# A nanobody against an Odoribacter cupin

The target, a Cupin 2 conserved barrel domain protein from Odoribacter: MKPENIFAQIAEAGEEEQFDLLFKSPNCRIDRIVSSGHSSPKGFWYDQENDEFILLIQGEATLEFEDRKVTLKKGDYLHIPKNCKHRLDSTSIEPVCVWLCVFDIE

The starting nanobody: EVQLVESGGGLVQPGRSLTLSCAASGFSSSIKFVGWYRQAPGKQRELVAAILIVMTGYADSVKGRFTISRDNAKNSIYLQMNSLRPEDTALYYCAAGETRYPKDLYWGQGTQVTVSS

Predicted structure:
């Protein structure tokens, strides 16, 4: 096995979001997401049947929940329970945001 | 090459239901986003429902009435539309891509939904 680096192959700020599958098993999925200035459309909310764990490895971001906004800085992590509505409110452009996302899948 | 073809639109009375279908071909594992957009006359195209990775999202205007689903075995994306209102009248587009940004999406040609008495 060969180590890989979560900062490898990061596109320039202002480009498309990047989504990379890092690991998948029958019960778990781990993705890298790279965002810079990206946000959910106004009035658009995600929820899902899967628990989600997010770690902001680099950058600064704001998530919006029905009752509050939560700002994450480098190194912050958060559990988003299944069926919890949320949206991406803002992501920093410099530095770009690098996320590790873990989804509980069945 | 990715191709998307919508069907299932039509004229319906308020309060009725429709199911839109989108037949997809040429998809790869790099497709992370699928969604339904709509455009009413004189308005900008808006995202109404989407699947991003495993997350499902809806616009507030359709929450609780519309359901997006995906059948990977049939390479199909669906929009179940219940309790239709005149305000839902629009040309509905299926879209898919590696990102959720409109400039990078593949688009279908659209299917018209008209909700009228």
């Amino acid at each position: 096995m060969k180590p890989e680096n979560i900062f490898a192959q990061i596109a320039e700020a202002g480009e498309e979001e990047q989504f990379d599958l890092l690991f998948k098993s029958p019960n778990c999925r781990i993705d890298r997401i790279v965002s810079s200035g990206h946000s959910s459309p106004k009035g658009f909310w995600y929820d899902q049947e899967n628990d989600e764990f997010i770690l902001l490895i680099q950058g600064e971001a704001t998530l919006e929940f029905e009752d509050r906004k939560v700002t994450l800085k480098k190194g912050d992590y958060l559990h988003i329970p299944k069926n919890c509505k949320h949206r991406l409110d803002s992501t920093s452009i410099e530095p770009v945001c690098v996320w590790l996302c873990v989804f509980d899948i069945e | 090459e990715v191709q998307l073809v919508e069907s299932g639109g039509g004229l319906v009375q308020p309060g009725r239901s429709l199911t839109l279908s989108c037949a997809a071909s040429g998809f790869s594992s790099s497709i992370k986003f699928v969604g339904w957009y709509r455009q009413a006359p004189g308005k900008q195209r808006e995202l109404v429902a989407a699947i991003l990775i495993v997350m499902t999202g809806y616009a507030d205007s359709v929450k609780g009435r519309f359901t997006i689903s995906r059948d990977n075995a049939k390479n199909s994306i669906y929009l179940q539309m219940n309790s239709l209102r005149p305000e839902d009248t629009a040309l509905y587009y299926c879209a898919a891509g590696e990102t959720r940004y409109p400039k990078d999406l593949y688009w279908g040609q659209g299917t018209q939904v008209t909700v009228s008495s």

Numbering runs sequentially along each chain, following no antibody scheme. All structures and binding outcomes here are computational estimates, and none has been measured.

The site combines an exposed strand edge, aromatic side chains and an acidic loop. The nanobody's CDR2 and adjoining framework form backbone hydrogen bonds with target Gly43, Trp45 and Asp47, while nonpolar side chains cover target Phe19, Phe44, Tyr46 and Phe103. CDR3 lies beside target Glu16, Glu17 and His38.

Each design builds on the best design so far, and its replacements are carried forward only where stated. Replaced residues always belong to the nanobody, and the partners they touch to the target.

## The aromatic surface and its borders

The first design has arginine in place of Phe33, which grazes Tyr46, and aspartate in place of Leu52, which rests on Phe19 and Tyr46. The pair is predicted to diminish binding greatly. No reliable pose emerges, plausibly because burying charge against aromatic rings is costly.

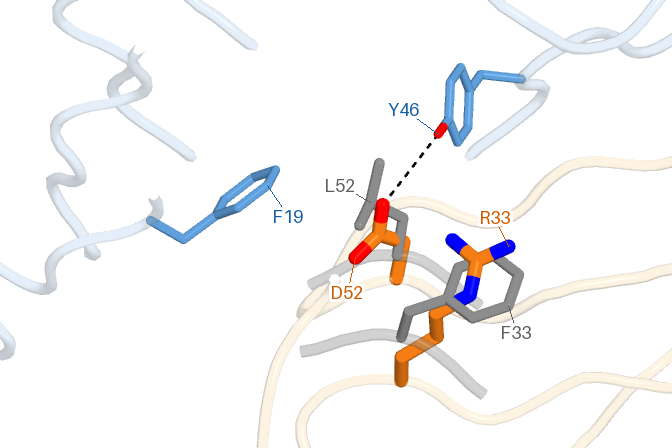
Aspartate in place of Leu52 and arginine in place of Phe33 near target Phe19 and Tyr46, with old side chains gray, new ones orange and target residues blue. Only one of the repeated predictions is pictured each time, with dashes for its possible hydrogen bonds; the text counts only contacts that most of the models share.

In CDR3, aspartate goes in place of Tyr101, which hydrogen-bonds to His38, and tyrosine in place of Asp104, which lies against Glu16. This is predicted to boost binding, and both are carried forward. Tyr104 finds no steady partner, and Asp101 sits near the like charge of Glu15. Relief of repulsion at Glu16, which nanobody Arg100 now touches, may outweigh that cost.

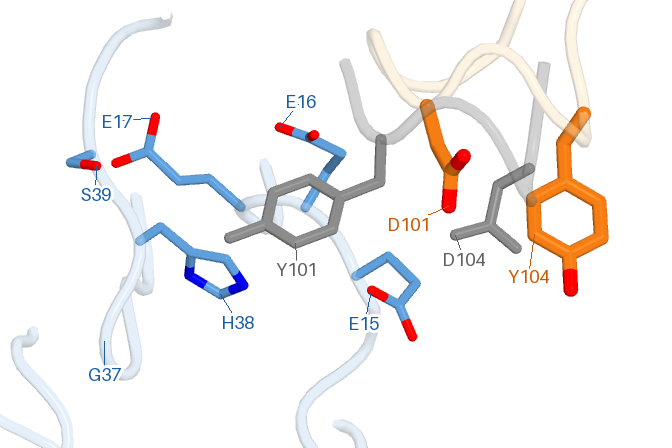
Aspartate in place of Tyr101 and tyrosine in place of Asp104, near target Glu15, Glu16 and His38.

## The strand edge and neighboring rings

Serine in place of Gly57, which skims target residues 44 to 47, comes with arginine in place of Tyr58, whose backbone pairs with Trp45. Together they are expected to hurt badly. The nanobody has no dependable placement, perhaps because strand pairing leaves little room at position 57.

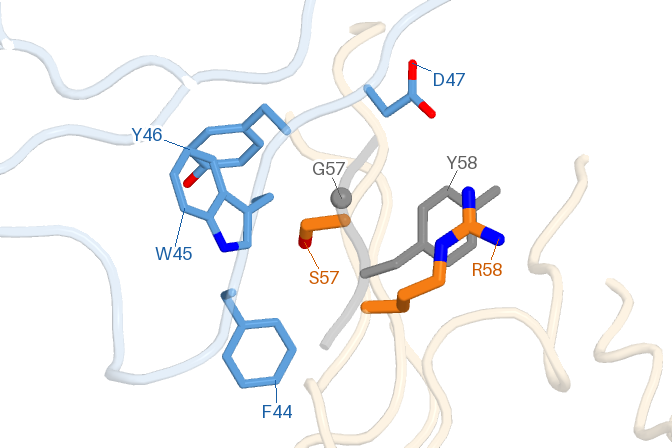
Arginine in place of Tyr58 and serine in place of Gly57, along target Phe44 to Asp47.

The next design puts methionine in place of Ile53, which touches Phe19, Asp31 and Phe103, and aspartate in place of Gly57 at the strand edge. It is predicted to destabilize the complex severely, leaving no convincing pose. Crowding at position 57 is again plausible, though methionine may contribute.

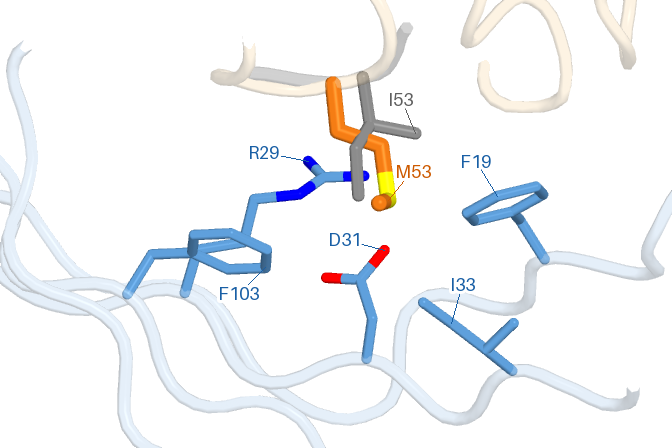
Methionine in place of Ile53, near target Phe19, Asp31 and Phe103.

Leucine in place of Lys32 and methionine in place of Leu52 alter two contacts with Phe19. The combination is predicted to be very harmful. Met52 still reaches the ring, but Leu32 only brushes Arg29, and nanobody Met55 also leaves Phe19. Poorer coverage of that ring may be responsible.

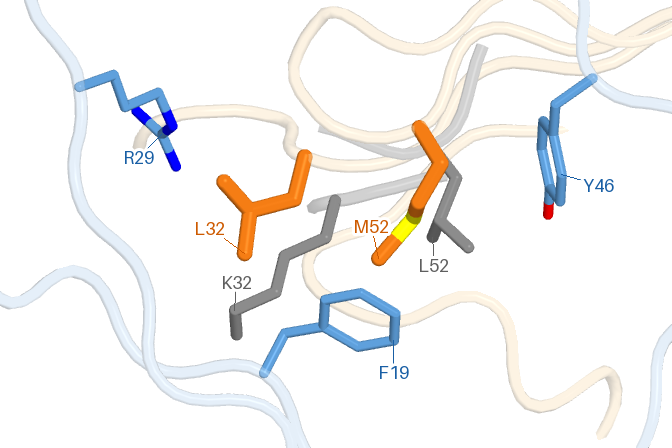
Methionine in place of Leu52 and leucine in place of Lys32, near target Phe19, Arg29 and Tyr46.

Leucine in place of Val54, which rests on Phe103, accompanies histidine in place of Gly57 beside the target strand. These are predicted to diminish binding sharply. No credible pose results, suggesting that one or both larger residues cannot fit.

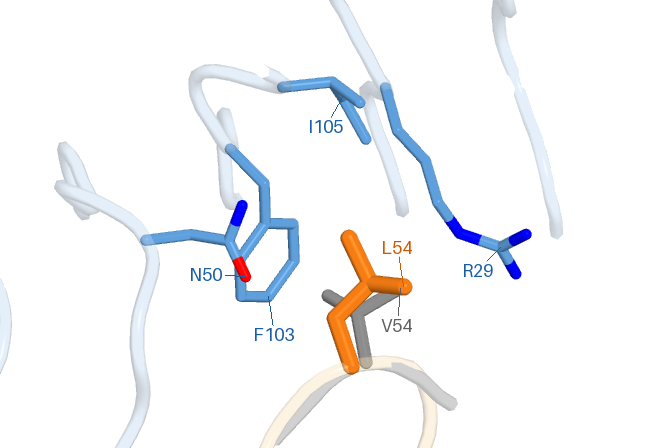
Leucine in place of Val54, near target Asn50, Phe103 and Ile105.

## Between the acidic loop and the aromatic surface

Another design has leucine in place of Ala59, which grazes Gly43 and Phe44, and lysine in place of Arg100, which forms a salt bridge with Glu16, touches Pro41 and hydrogen-bonds to Tyr46. It is expected to hurt greatly. Leu59 meets Gly43, and Lys100 pairs with Glu16 and Glu17 but misses Pro41 and Tyr46. Nanobody Ala50 also leaves Phe44, so salt bridges apparently cannot offset the lost fit.

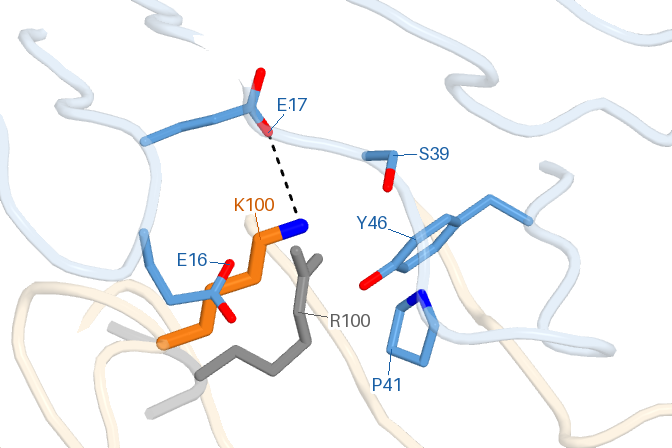
Lysine in place of Arg100, near target Glu16, Glu17, Pro41 and Tyr46.

Isoleucine in place of Leu52, on Phe19, is combined with serine in place of Arg100, the partner of Glu16. The pair is predicted to be harmful. Ile52 touches both Phe19 and Tyr46, whereas Ser100 holds no lasting contact, probably being too short.

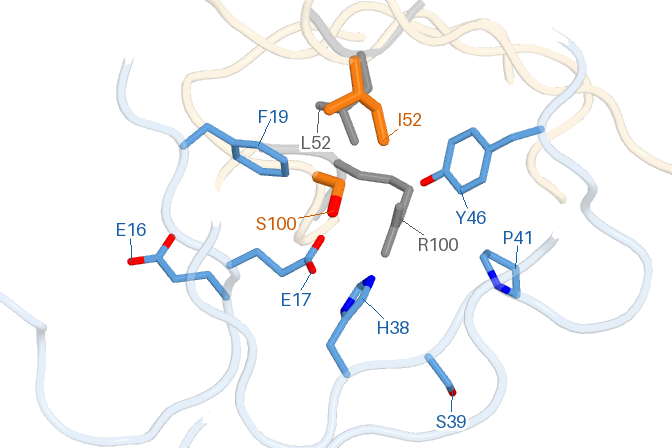
Serine in place of Arg100 and isoleucine in place of Leu52, near target Glu16, Phe19 and Tyr46.

Lysine in place of Arg100 returns beside Glu16, now with glycine in place of Ile53, which meets Phe19, Asp31 and Phe103. This is predicted to destabilize the complex greatly. Lys100 pairs with Glu17, Gly53 has no steady partner, and nanobody Met55 loses both phenylalanines. Thinner nonpolar packing is a likely cause.

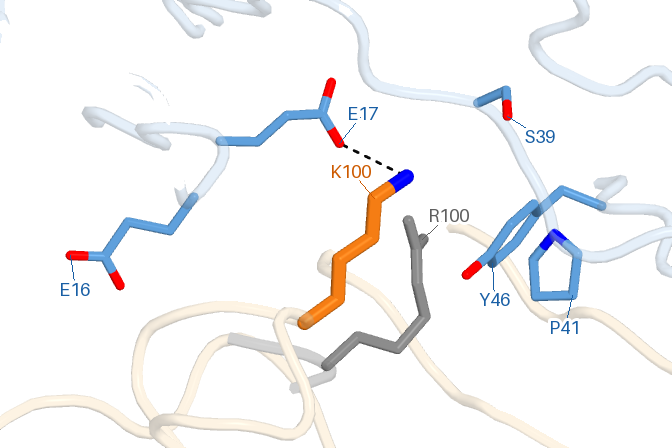
Lysine in place of Arg100, beside target Glu16, Glu17 and Tyr46.

Next come isoleucine in place of Ala50, on Phe44, and glutamate in place of Thr56, which hydrogen-bonds to the Asp47 backbone. They are predicted to diminish binding. Ile50 adds Tyr46, and Glu56 keeps the backbone pairing and reaches Gln48. However, threonine's side-chain bond is gone and nanobody Arg100 loses Glu16 and Pro41, which may outweigh the gains.

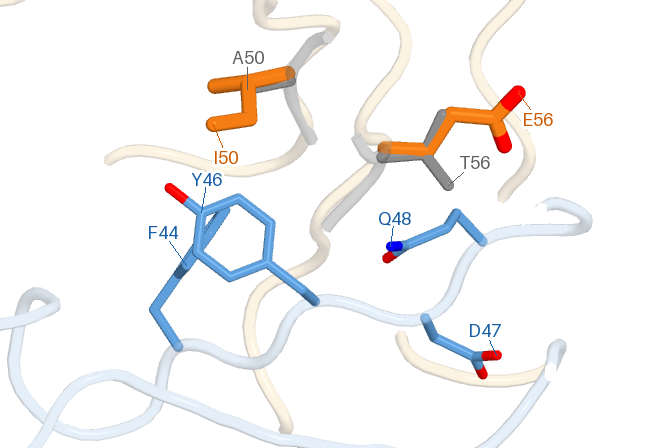
Glutamate in place of Thr56 and isoleucine in place of Ala50, near target Phe44, Tyr46, Asp47 and Gln48.

Asparagine goes in place of Ile53, against Phe19, Asp31 and Phe103, and arginine in place of Asp101, beside Glu15. The design is expected to hurt considerably. Asn53 hydrogen-bonds to Arg29 and Asp31, and Arg101 forms a salt bridge with Glu15. These polar contacts seem a poor exchange for isoleucine's packing against two rings.

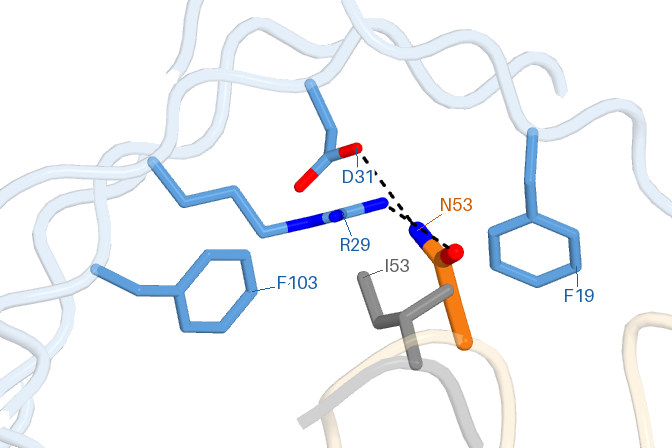
Asparagine in place of Ile53, near target Phe19, Arg29, Asp31 and Phe103.

## Around target Phe19

Isoleucine in place of Lys32, which lies on Phe19, comes with lysine in place of Ala59, which skims Gly43 and Phe44. The pair is predicted to stabilize the complex, and both are kept. Ile32 stays on Phe19, Lys59 makes only glancing contact, and nanobody Thr99 gains Phe19 and a hydrogen bond to the Glu17 backbone. An uncharged, branched neighbor may suit the ring, although neither replacement is tested alone.

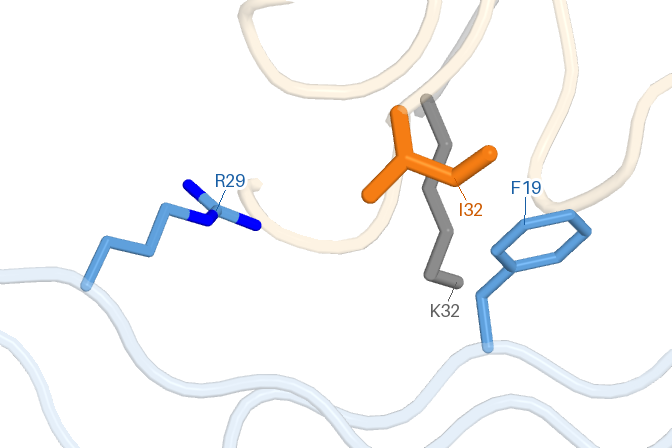
Isoleucine in place of Lys32, near target Phe19 and Arg29.

Phenylalanine in place of Tyr58, the backbone partner of Trp45, joins alanine in place of Thr99, which touches Glu17 and Phe19. Removing these two hydroxyls is predicted to be harmful. Phe58 preserves the pairing, while Ala99 retains both neighbors but lacks the hydrogen bond to Glu17, a possible reason for the decline.

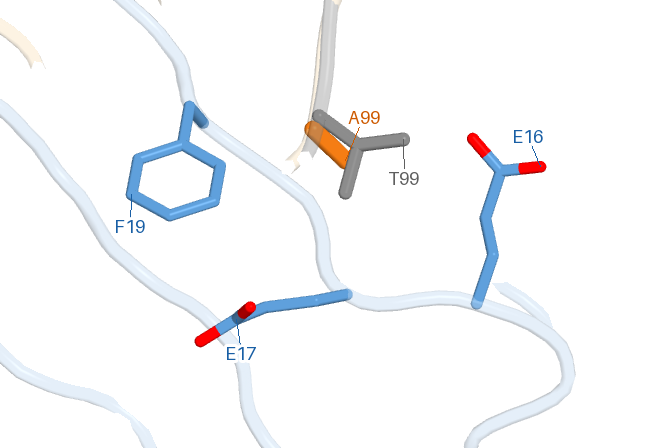
Alanine in place of Thr99, near target Glu16, Glu17 and Phe19.

Leucine in place of Ile32, on Phe19, and isoleucine in place of Leu52, on Phe19 and Tyr46, change only side-chain branching. The exchange is expected to hurt. Both keep their partners, but nanobody Thr99 loses Glu17 and Phe19, and nanobody Arg100 loses its current salt bridge with Glu17. Shape here may govern how CDR3 settles.

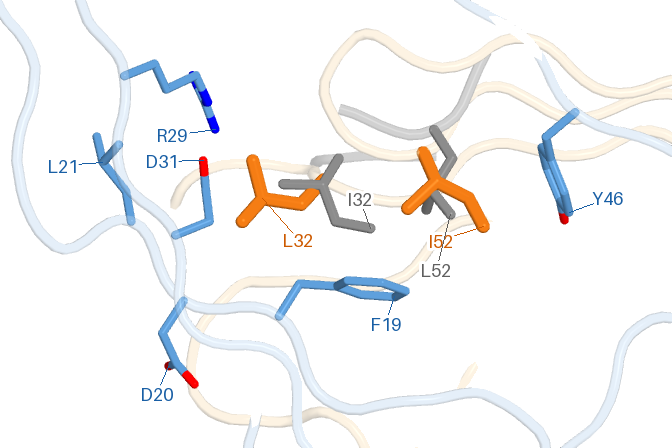
Leucine in place of Ile32 and isoleucine in place of Leu52, near target Phe19 and Tyr46.

## The strand edge and the acidic loop

Aspartate in place of Gly57, which skims Phe44 to Tyr46, now accompanies leucine in place of Tyr104, which has come to rest on Glu16. This is predicted to be severely harmful. The pose becomes uncertain, as with every other replacement of Gly57, consistent with a tight space there.

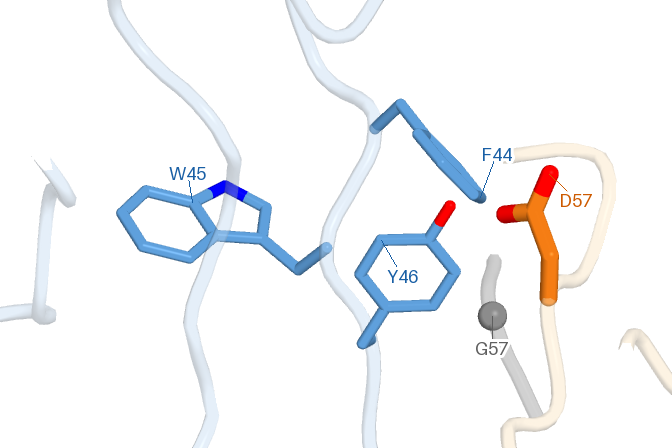
Aspartate in place of Gly57, beside target Phe44, Trp45 and Tyr46.

Phenylalanine goes in place of both Ala50, on Phe44, and Tyr58, paired with Trp45. The design is predicted to diminish binding markedly. Phe50 adds Tyr46 and the backbone pairing survives, but nanobody Thr99 and Arg100 both leave Phe19. As with isoleucine, bulk at position 50 may displace CDR3.

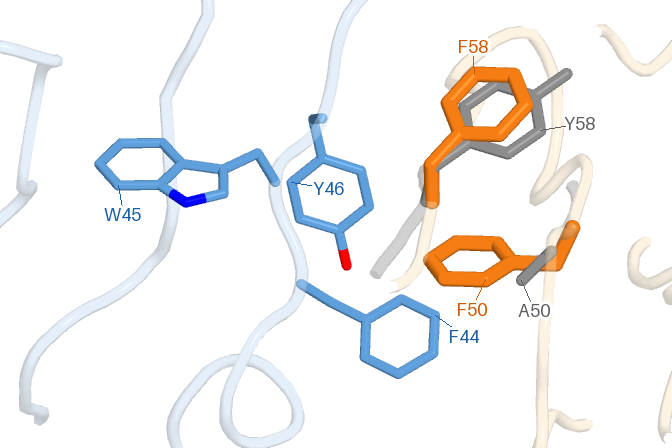
Phenylalanine in place of Tyr58 and Ala50, near target Phe44, Trp45 and Tyr46.

Methionine in place of Tyr58, opposite Trp45, comes with tyrosine in place of Arg100, which pairs with Glu17 and touches Phe19. They are predicted to destabilize the complex substantially. Met58 keeps the backbone bond and Tyr100 hydrogen-bonds to Glu17. The missing salt bridge and the lost contacts of nanobody Thr99 may matter, as may the ring removed at position 58.

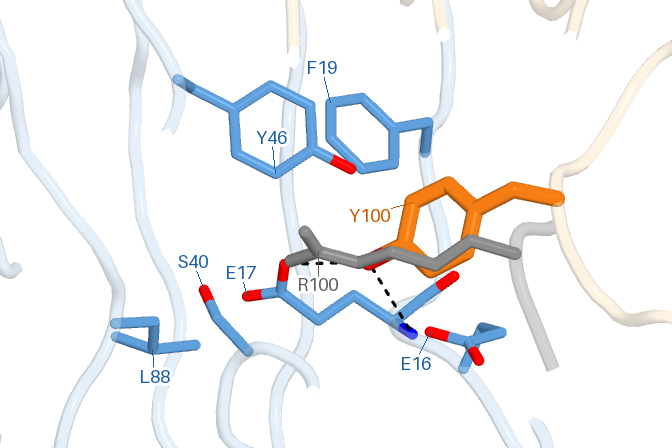
Tyrosine in place of Arg100, near target Glu16, Glu17 and Phe19.

Arginine goes in place of Glu98, which grazes Phe19, and glutamate in place of Asp101, now without a steady partner. Together they are expected to help, and both are carried forward. Arg98 forms a salt bridge with Glu16, while Glu101 hydrogen-bonds to His38 and the Glu17 backbone. Complementary charge and longer reach may both contribute.

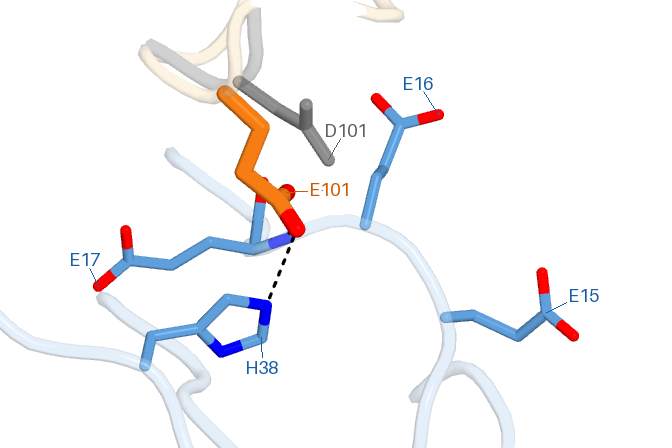
Glutamate in place of Asp101, near target Glu15, Glu16, Glu17 and His38.

Arginine in place of Tyr58, paired with Trp45, is combined with tryptophan in place of Arg98, the partner of Glu16. This is predicted to be very harmful. Arg58 keeps the backbone bond and takes over the Asp47 salt bridge from nanobody Lys63, while Trp98 merely brushes Phe19. The bridge to Glu16 thus seems to be lost with little compensation.

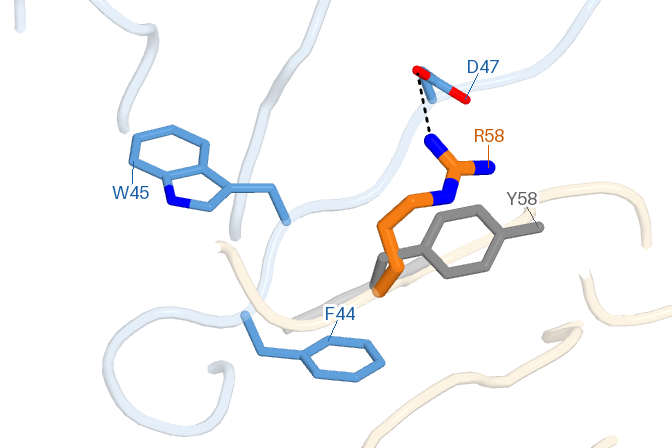
Arginine in place of Tyr58, near target Phe44, Trp45 and Asp47.

## The whole interface

The best design overall carries Ile32, Lys59, Arg98, Glu101 and Tyr104. Its interface is confidently modelled, and together these replacements are predicted to boost binding greatly over the start.

Its sequence: EVQLVESGGGLVQPGRSLTLSCAASGFSSSIIFVGWYRQAPGKQRELVAAILIVMTGYKDSVKGRFTISRDNAKNSIYLQMNSLRPEDTALYYCAAGRTREPKYLYWGQGTQVTVSS

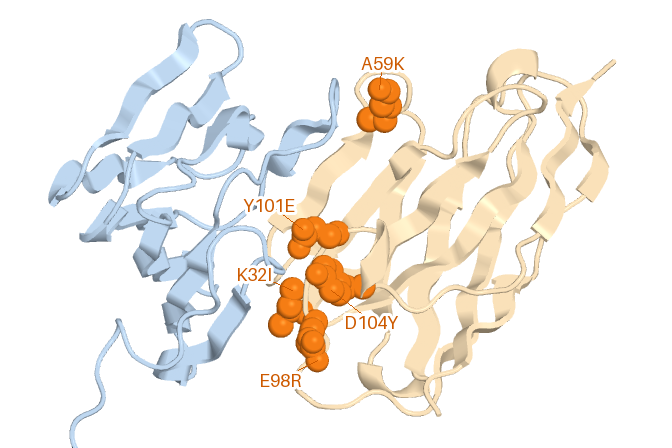
The final complex, with the target pale blue, the nanobody pale orange and side chains that differ from the start as orange spheres.

The predictions favor a binder whose backbone at positions 56, 58 and 60 pairs with target Asp47, Trp45 and Gly43, with glycine at 57 and tyrosine retained at 58. They favor closely fitted nonpolar side chains over the target's rings: binder Ile32, Leu52 and Ile53 around Phe19, binder Val54 and Met55 on Phe103, and binder Leu47 and a small Ala50 on Phe44.

In CDR3, they favor arginines at 98 and 100 facing target Glu16 and Glu17, threonine at 99 bonding to the target backbone, glutamate at 101 reaching target His38, and an uncharged tyrosine at 104.

Because replacements come in pairs, these individual preferences remain inferences. The predictions argue against a side chain at binder position 57, bulk at 50, charge or altered shape at 52, a polar or missing side chain at 53, and removal of either CDR3 arginine. Across these designs, new hydrogen bonds and salt bridges appear useful only when the packing on the target's rings is largely preserved.